Q: The target is integration host factor subunit alpha from Methylosinus.

Target sequence: MDAAVSRSTVTRDDLAHAIYARIPGLSRADAKALLDCAFEEMLSALTSGEDVRLRGFGTFRIRSKNARPGRNPKTGAAALISSRRVVVFKAASHLKSAVAASGASPVAGDSP

Starting binder: SREDLEEFKREMDEIFEKYPDNPTWGFAVAYELIRYPPSVTRESIRFLLERYRDHLHPRMVEIFERYLAQ

Predicted starting complex, target first:
Amino acid sequence: MDAAVSRSTVTRDDLAHAIYARIPGLSRADAKALLDCAFEEMLSALTSGEDVRLRGFGTFRIRSKNARPGRNPKTGAAALISSRRVVVFKAASHLKSAVAASGASPVAGDSP
Amino acid sequence: SREDLEEFKREMDEIFEKYPDNPTWGFAVAYELIRYPPSVTRESIRFLLERYRDHLHPRMVEIFERYLAQ
Repeated sequence: MDAAVSRSTVTRDDLAHAIYARIPGLSRADAKALLDCAFEEMLSALTSGEDVRLRGFGTFRIRSKNARPGRNPKTGAAALISSRRVVVFKAASHLKSAVAASGASPVAGDSP
Repeated sequence: SREDLEEFKREMDEIFEKYPDNPTWGFAVAYELIRYPPSVTRESIRFLLERYRDHLHPRMVEIFERYLAQ
């Protein structure tokens, strides 16, 4: 476990700093607020059951994950016990390529 | 560059047209802004406020307005 806080882990503050570094004249507080706003919207969408689609990056999707199969007492066949919702992420091909090349950097093939 | 700005505008219009009630406009906007060179950021933000103000998260509008006022 004890990687709860690590320089090897990118945090929201690191992302906020990256935004701050990329937009000249934006304050550090505003960079953080932009990121907070984005995650707030994403959380709201996903909890409403909507997909979050990020062009060139991937899609966060809500799936109804059927609970562990039980048995139908009559047939012995698997039966759904309970439905739960899970978040799954499907990376865009560009993101998969960039990760395979060991990087967080976009490859020349375009990150968005 | 001018072509980067025009592409930014085109992409934002495309996203909006396809997802007019997109609950993640803030993330989409932030993501597209940092993809383009800093030289077009101010004009891109001006475009967002001019065309999409009513669809943006209110906090994002405040941030953009403060940014443009500098």

A: All structures and outcomes here are computed predictions, with no experimental confirmation.

Q: The first round is Thr24→Ala, at a binder loop residue that rests against target Glu41, Met42 and Val52. Does it raise, lower or preserve binding?

A: It is predicted to preserve it. Alanine keeps only the Val52 contact, which suggests that threonine's other contacts add little. The starting design remains the running best.

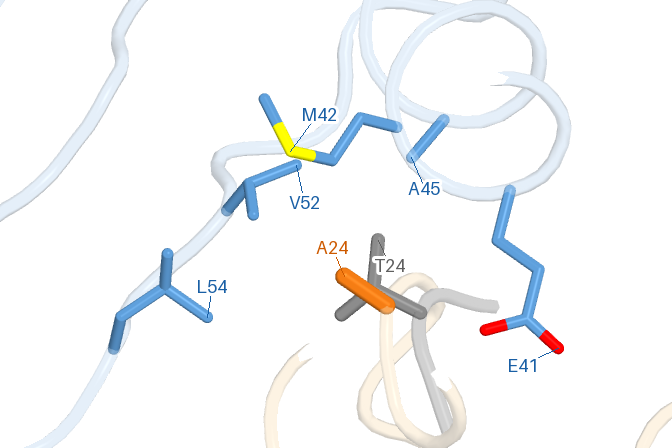
Thr24→Ala near target Glu41, Met42 and Val52, with the old side chain gray, the new one orange and target residues blue. These views use one predicted model apiece and draw its polar contacts as dashes; the description keeps to bonds found in a majority of the models.

Q: Glu14, in the binder's first helix, forms a salt bridge with target Arg55. Does binding get worse or better with Glu14→Asn?

A: Most likely neither, according to the prediction. Asparagine makes no lasting contact with the target, so this salt bridge appears dispensable. With nothing gained, Glu14 stays.

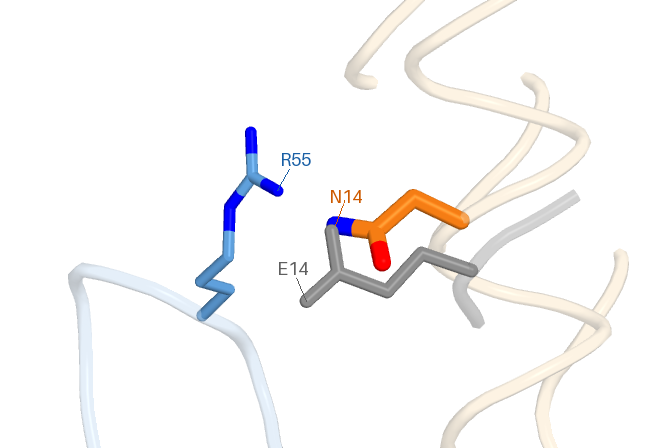
Glu14→Asn beside target Arg55.

Q: Binder loop residue His57 lies against target Cys37 and Glu41, while Arg66 in the binder's fourth helix pairs with target Asp30. What happens with His57→Arg/Arg66→Pro?

A: Predicted binding gets weaker, and the pair is dropped. The binder cannot be placed reliably, so its new contacts are unknown. Proline may disturb the helix as well as remove a charge, but either substitution could be responsible.

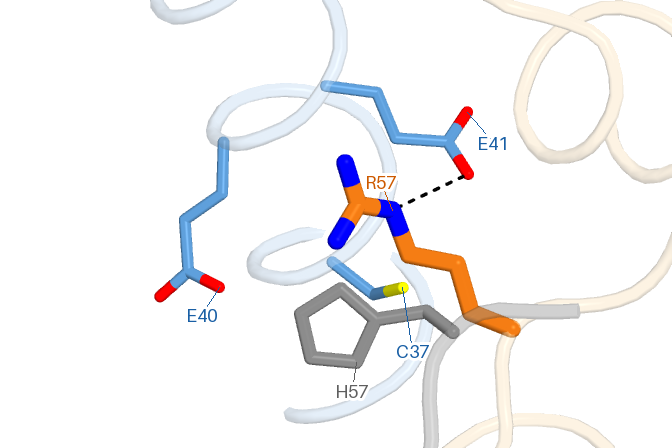
His57→Arg with target Cys37, Glu40 and Glu41.

Q: Back at binder Glu14, the partner of target Arg55, does Glu14→Tyr raise, lower or preserve binding?

A: It preserves modelled binding, leaving the running best as it is. Tyrosine lies against Arg55, while binder Thr24 loses contact with target Glu41. Glutamate, asparagine and tyrosine all fare alike, so position 14 seems permissive.

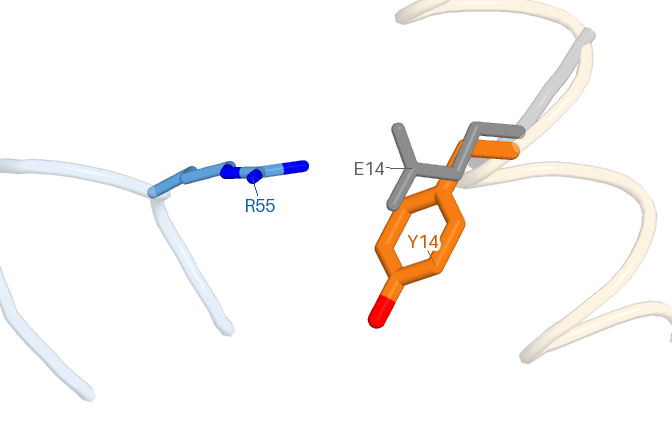
Glu14→Tyr beside target Arg55.

Q: Binder Pro23 sits in a loop against target Ala45 and Glu50, and Arg35 in the binder's second helix only grazes target Arg22. Is binding worse or better with Pro23→Arg/Arg35→Gly?

A: Probably neither, as computed, and the pair is not kept. Arg23 retains proline's contacts and adds a hydrogen bond to target Ser44, Gly35 still grazes Arg22, and binder Thr24 loses target Glu41. Small gains and losses may cancel.

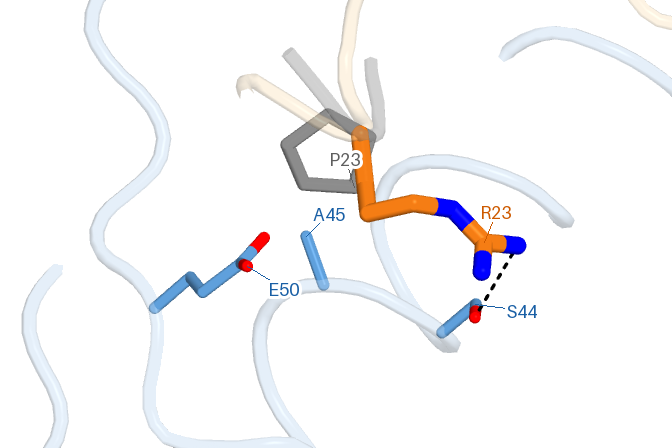
Pro23→Arg with target Ser44, Ala45 and Glu50.

Q: Ile15, in the binder's first helix, just brushes target Arg55. What happens if we go with Ile15→Val?

A: Predicted binding is roughly unchanged, and Ile15 stays. The shorter valine has no consistent target contact, but there was probably little to lose.

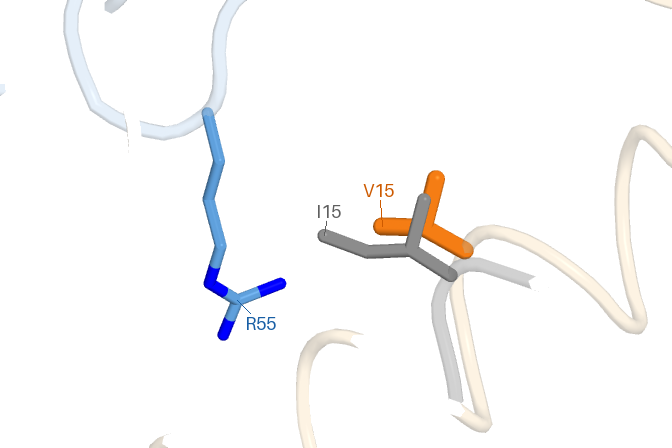
Ile15→Val near target Arg55.

Q: Binder Arg35 lightly touches target Arg22, and Arg59 in the binder's fourth helix makes a salt bridge with target Glu40. Does Arg35→Pro/Arg59→Val raise, lower or preserve binding?

A: It is expected to preserve it, and neither substitution is carried forward. Pro35 keeps the faint Arg22 contact, while Val59 has no steady partner. The lost salt bridge may be worth little because water competes for charged groups.

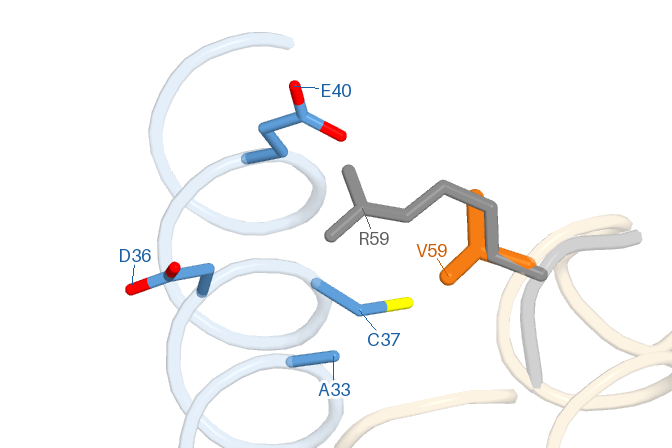
Arg59→Val with target Ala33, Asp36, Cys37 and Glu40.

Q: Pro38, in the binder's third helix, rests on target Pro24. Does binding get worse or better with Pro38→Tyr?

A: Most likely neither, by the prediction, so proline stays. Tyrosine touches target Ile23 and Pro24 and hydrogen-bonds to the backbone of target Gly25. However, binder Tyr67 loses its hydrogen bond to the Pro24 backbone, so one interaction may simply replace another.

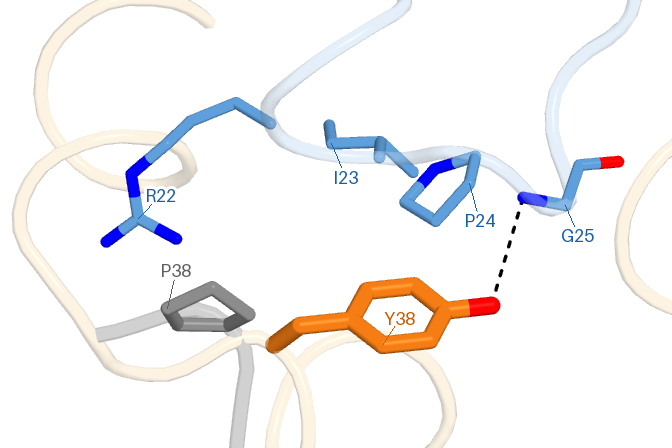
Pro38→Tyr with target Arg22, Ile23, Pro24 and Gly25.

Q: Ala28, in the binder's second helix, has no regular contact with the target. What happens with Ala28→Glu?

A: Predicted binding improves, and this variant becomes the running best. Glutamate reaches target Arg53, Leu54 and Arg55, though only just. Such light contacts hardly explain the gain, but a negative charge near two arginines plausibly helps.

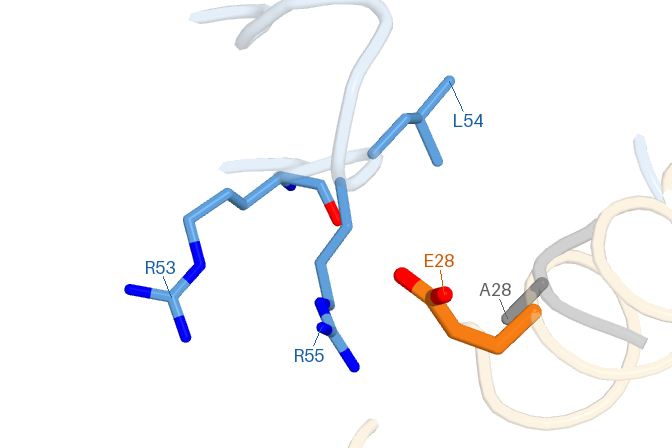
Ala28→Glu with target Arg53, Leu54 and Arg55.

Q: Ala30, in the same binder helix, also lacks a steady target partner. With Glu28 in place, does Ala30→Ile raise, lower or preserve binding?

A: It raises predicted binding, and Ile30 joins Glu28 in the running best. Isoleucine nestles against target Ile19 and Leu34, probably filling hydrophobic space that alanine leaves open. Nearby, binder Phe27 gains contact with target Phe39, and a backbone hydrogen bond to target Glu41 shifts from binder Phe27 to Trp25.

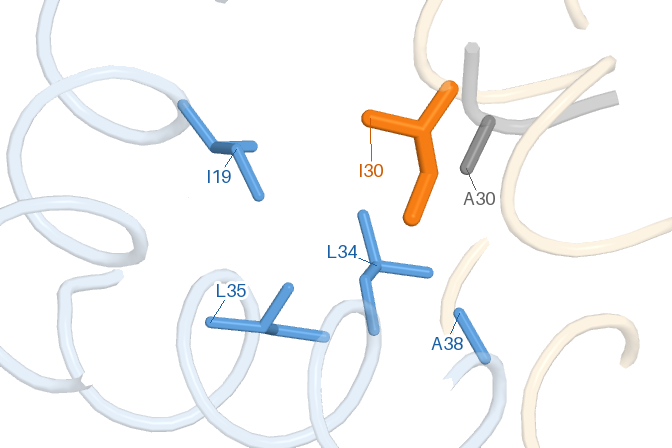
Ala30→Ile among target Ile19, Leu34, Leu35 and Ala38.

Q: Binder Thr24 touches target Glu41, Met42 and Val52 in this design. Is binding worse or better with Thr24→Pro?

A: Neither, as far as the prediction shows, so Thr24 stays. Proline keeps Glu41 and Val52 but loses Met42, and binder Glu14 picks up a salt bridge to target Arg55. As with alanine, the loop seems able to do without threonine's hydroxyl.

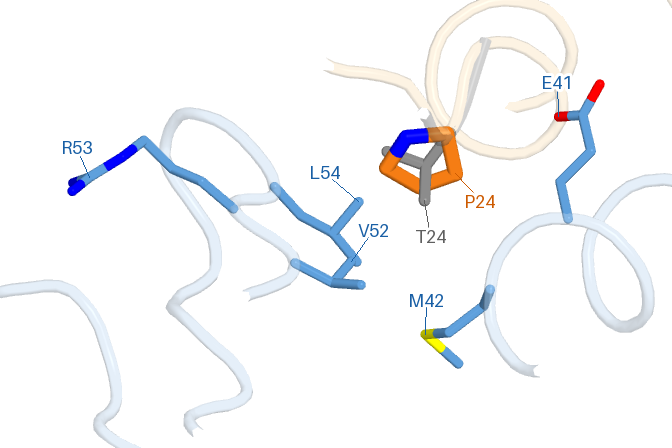
Thr24→Pro near target Glu41, Met42 and Val52.

Q: Binder Pro23 contacts target Ala45 and Glu50. Ile34, in the binder's second helix, lies against target Arg22 and Ile23 and makes a backbone hydrogen bond to Arg22. What happens with Pro23→Tyr/Ile34→Asp?

A: Computed binding gets weaker, and both are set aside. Tyr23 only skims target Glu41 and Glu50. Asp34 keeps the Arg22 contacts and adds a salt bridge there, but loses Ile23. Elsewhere, binder Arg35 comes close to the like-charged target Arg55, binder Tyr19 loses a hydrogen bond to target Arg53, and binder Thr24 loses target Met42. Trading hydrophobic packing for charge may be costly, though the two substitutions cannot be separated.

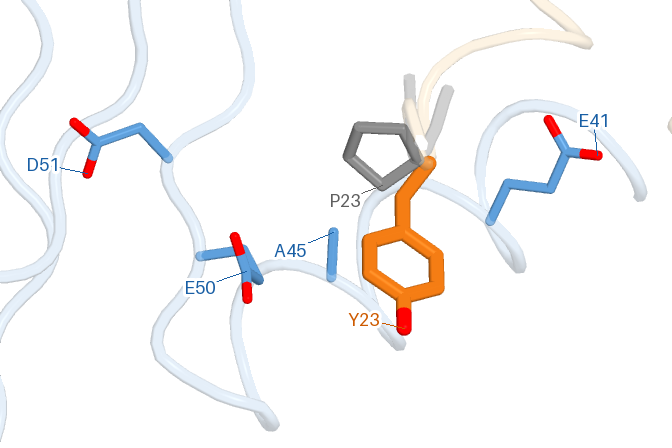
Pro23→Tyr with target Glu41, Ala45, Glu50 and Asp51.

Q: Ile63, in the binder's fourth helix, sits against target Asp30, Ala33 and Leu34. Does Ile63→Val raise, lower or preserve binding?

A: It preserves it in the prediction, and Ile63 is retained. Valine gives up Ala33 but still reaches Asp30 and Leu34, so a smaller branched side chain seems sufficient.

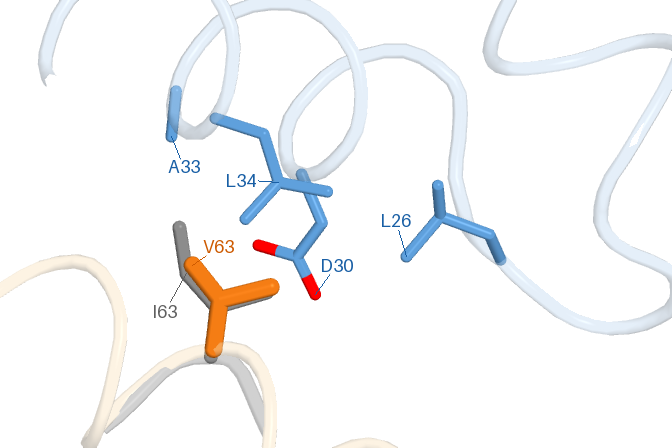
Ile63→Val with target Leu26, Asp30, Ala33 and Leu34.

Q: At that same isoleucine, against target Asp30, Ala33 and Leu34, does binding get worse or better with Ile63→Tyr?

A: Far worse, the prediction says, so the running best stands. Tyrosine touches the same three residues, but other contacts shift. Binder Tyr19 loses its hydrogen bond to target Arg53, binder His57 leaves target Glu41, and the backbone hydrogen bond to Glu41 moves from binder Trp25 to Phe27. The local contacts don't explain so large a drop; the bulky ring may push the binder out of position.

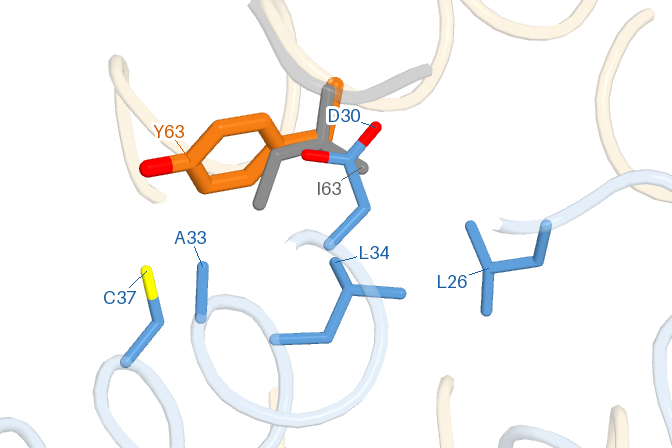
Ile63→Tyr with target Leu26, Asp30, Ala33, Leu34 and Cys37.

Q: In the running best, binder Ile15 rests against target Arg55. What happens if we go with Ile15→Leu?

A: Nothing really; modelled binding is about the same, and Ile15 stays. Leucine makes the same contact, suggesting that the exact branching matters little here.

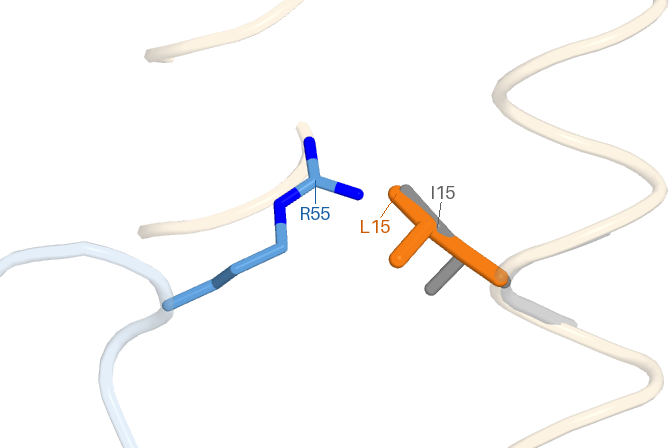
Ile15→Leu beside target Arg55.

Q: Binder Thr24 contacts target Glu41, Met42 and Val52, and Met60 in the binder's fourth helix lies on target Leu34 and Cys37. Does Thr24→Ala/Met60→Tyr raise, lower or preserve binding?

A: It raises predicted binding, and both substitutions are kept. Tyr60 retains methionine's contacts and adds a hydrogen bond to the Leu34 backbone, while Ala24 only brushes target Met42, Val52, Arg53 and Leu54. Binder Pro23 gains target Val52, but hydrogen bonds are lost from binder Tyr19 to target Arg53 and from the backbones of binder Trp25 and Gly26 to target Glu41. Thr24→Ala alone is neutral in the starting design, which hints at Tyr60 as the cause, but neither is tested alone in this background.

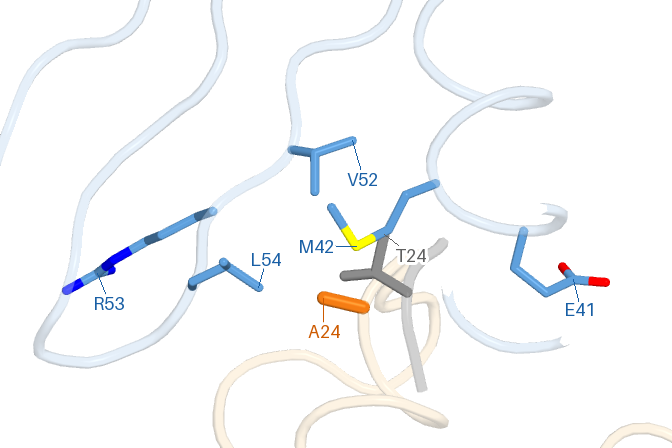
Thr24→Ala with target Glu41, Met42, Val52, Arg53 and Leu54.

Q: Which design is best overall?

A: The one carrying Thr24→Ala/Ala28→Glu/Ala30→Ile/Met60→Tyr. Its predicted binding is far better than that of the starting design, and its interface is modelled with confidence.

Final binder: SREDLEEFKREMDEIFEKYPDNPAWGFEVIYELIRYPPSVTRESIRFLLERYRDHLHPRYVEIFERYLAQ

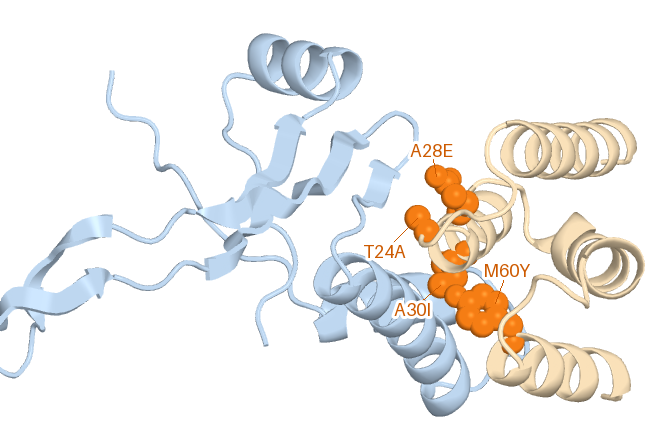
The whole final complex, with the target pale blue, the binder pale orange and side chains that differ from the start as orange spheres.

Q: What does this target want from a binder?

A: The predictions favor hydrophobic packing against its helices, centered on target Leu34. Binder Ile30, Tyr60, Ile63 and Phe64 all meet that residue, while binder Phe27 covers target Ala38 and Leu54. Position 30 does better with isoleucine than alanine, position 63 suits a compact branched side chain, and position 60 accommodates a ring that can also hydrogen-bond. Binder Ile34, Pro38, Thr41 and Tyr67 extend the interface around target Ile23 and Pro24.

They also favor glutamate at binder position 28, which in the final design hydrogen-bonds to the backbone of target Arg55. Salt bridges join binder Glu11 to target Arg55 and binder Arg66 to target Asp30, though neither is tested alone. Those from binder positions 14 and 59 appear optional, and positions 15, 24 and 38 tolerate the alternatives tried.

The clearest thing to avoid is a bulky ring like tyrosine at binder position 63. The predictions also disfavor His57→Arg/Arg66→Pro and Pro23→Tyr/Ile34→Asp, which suggests caution with proline in the fourth helix or a charge in place of Ile34, although that evidence comes only from paired substitutions.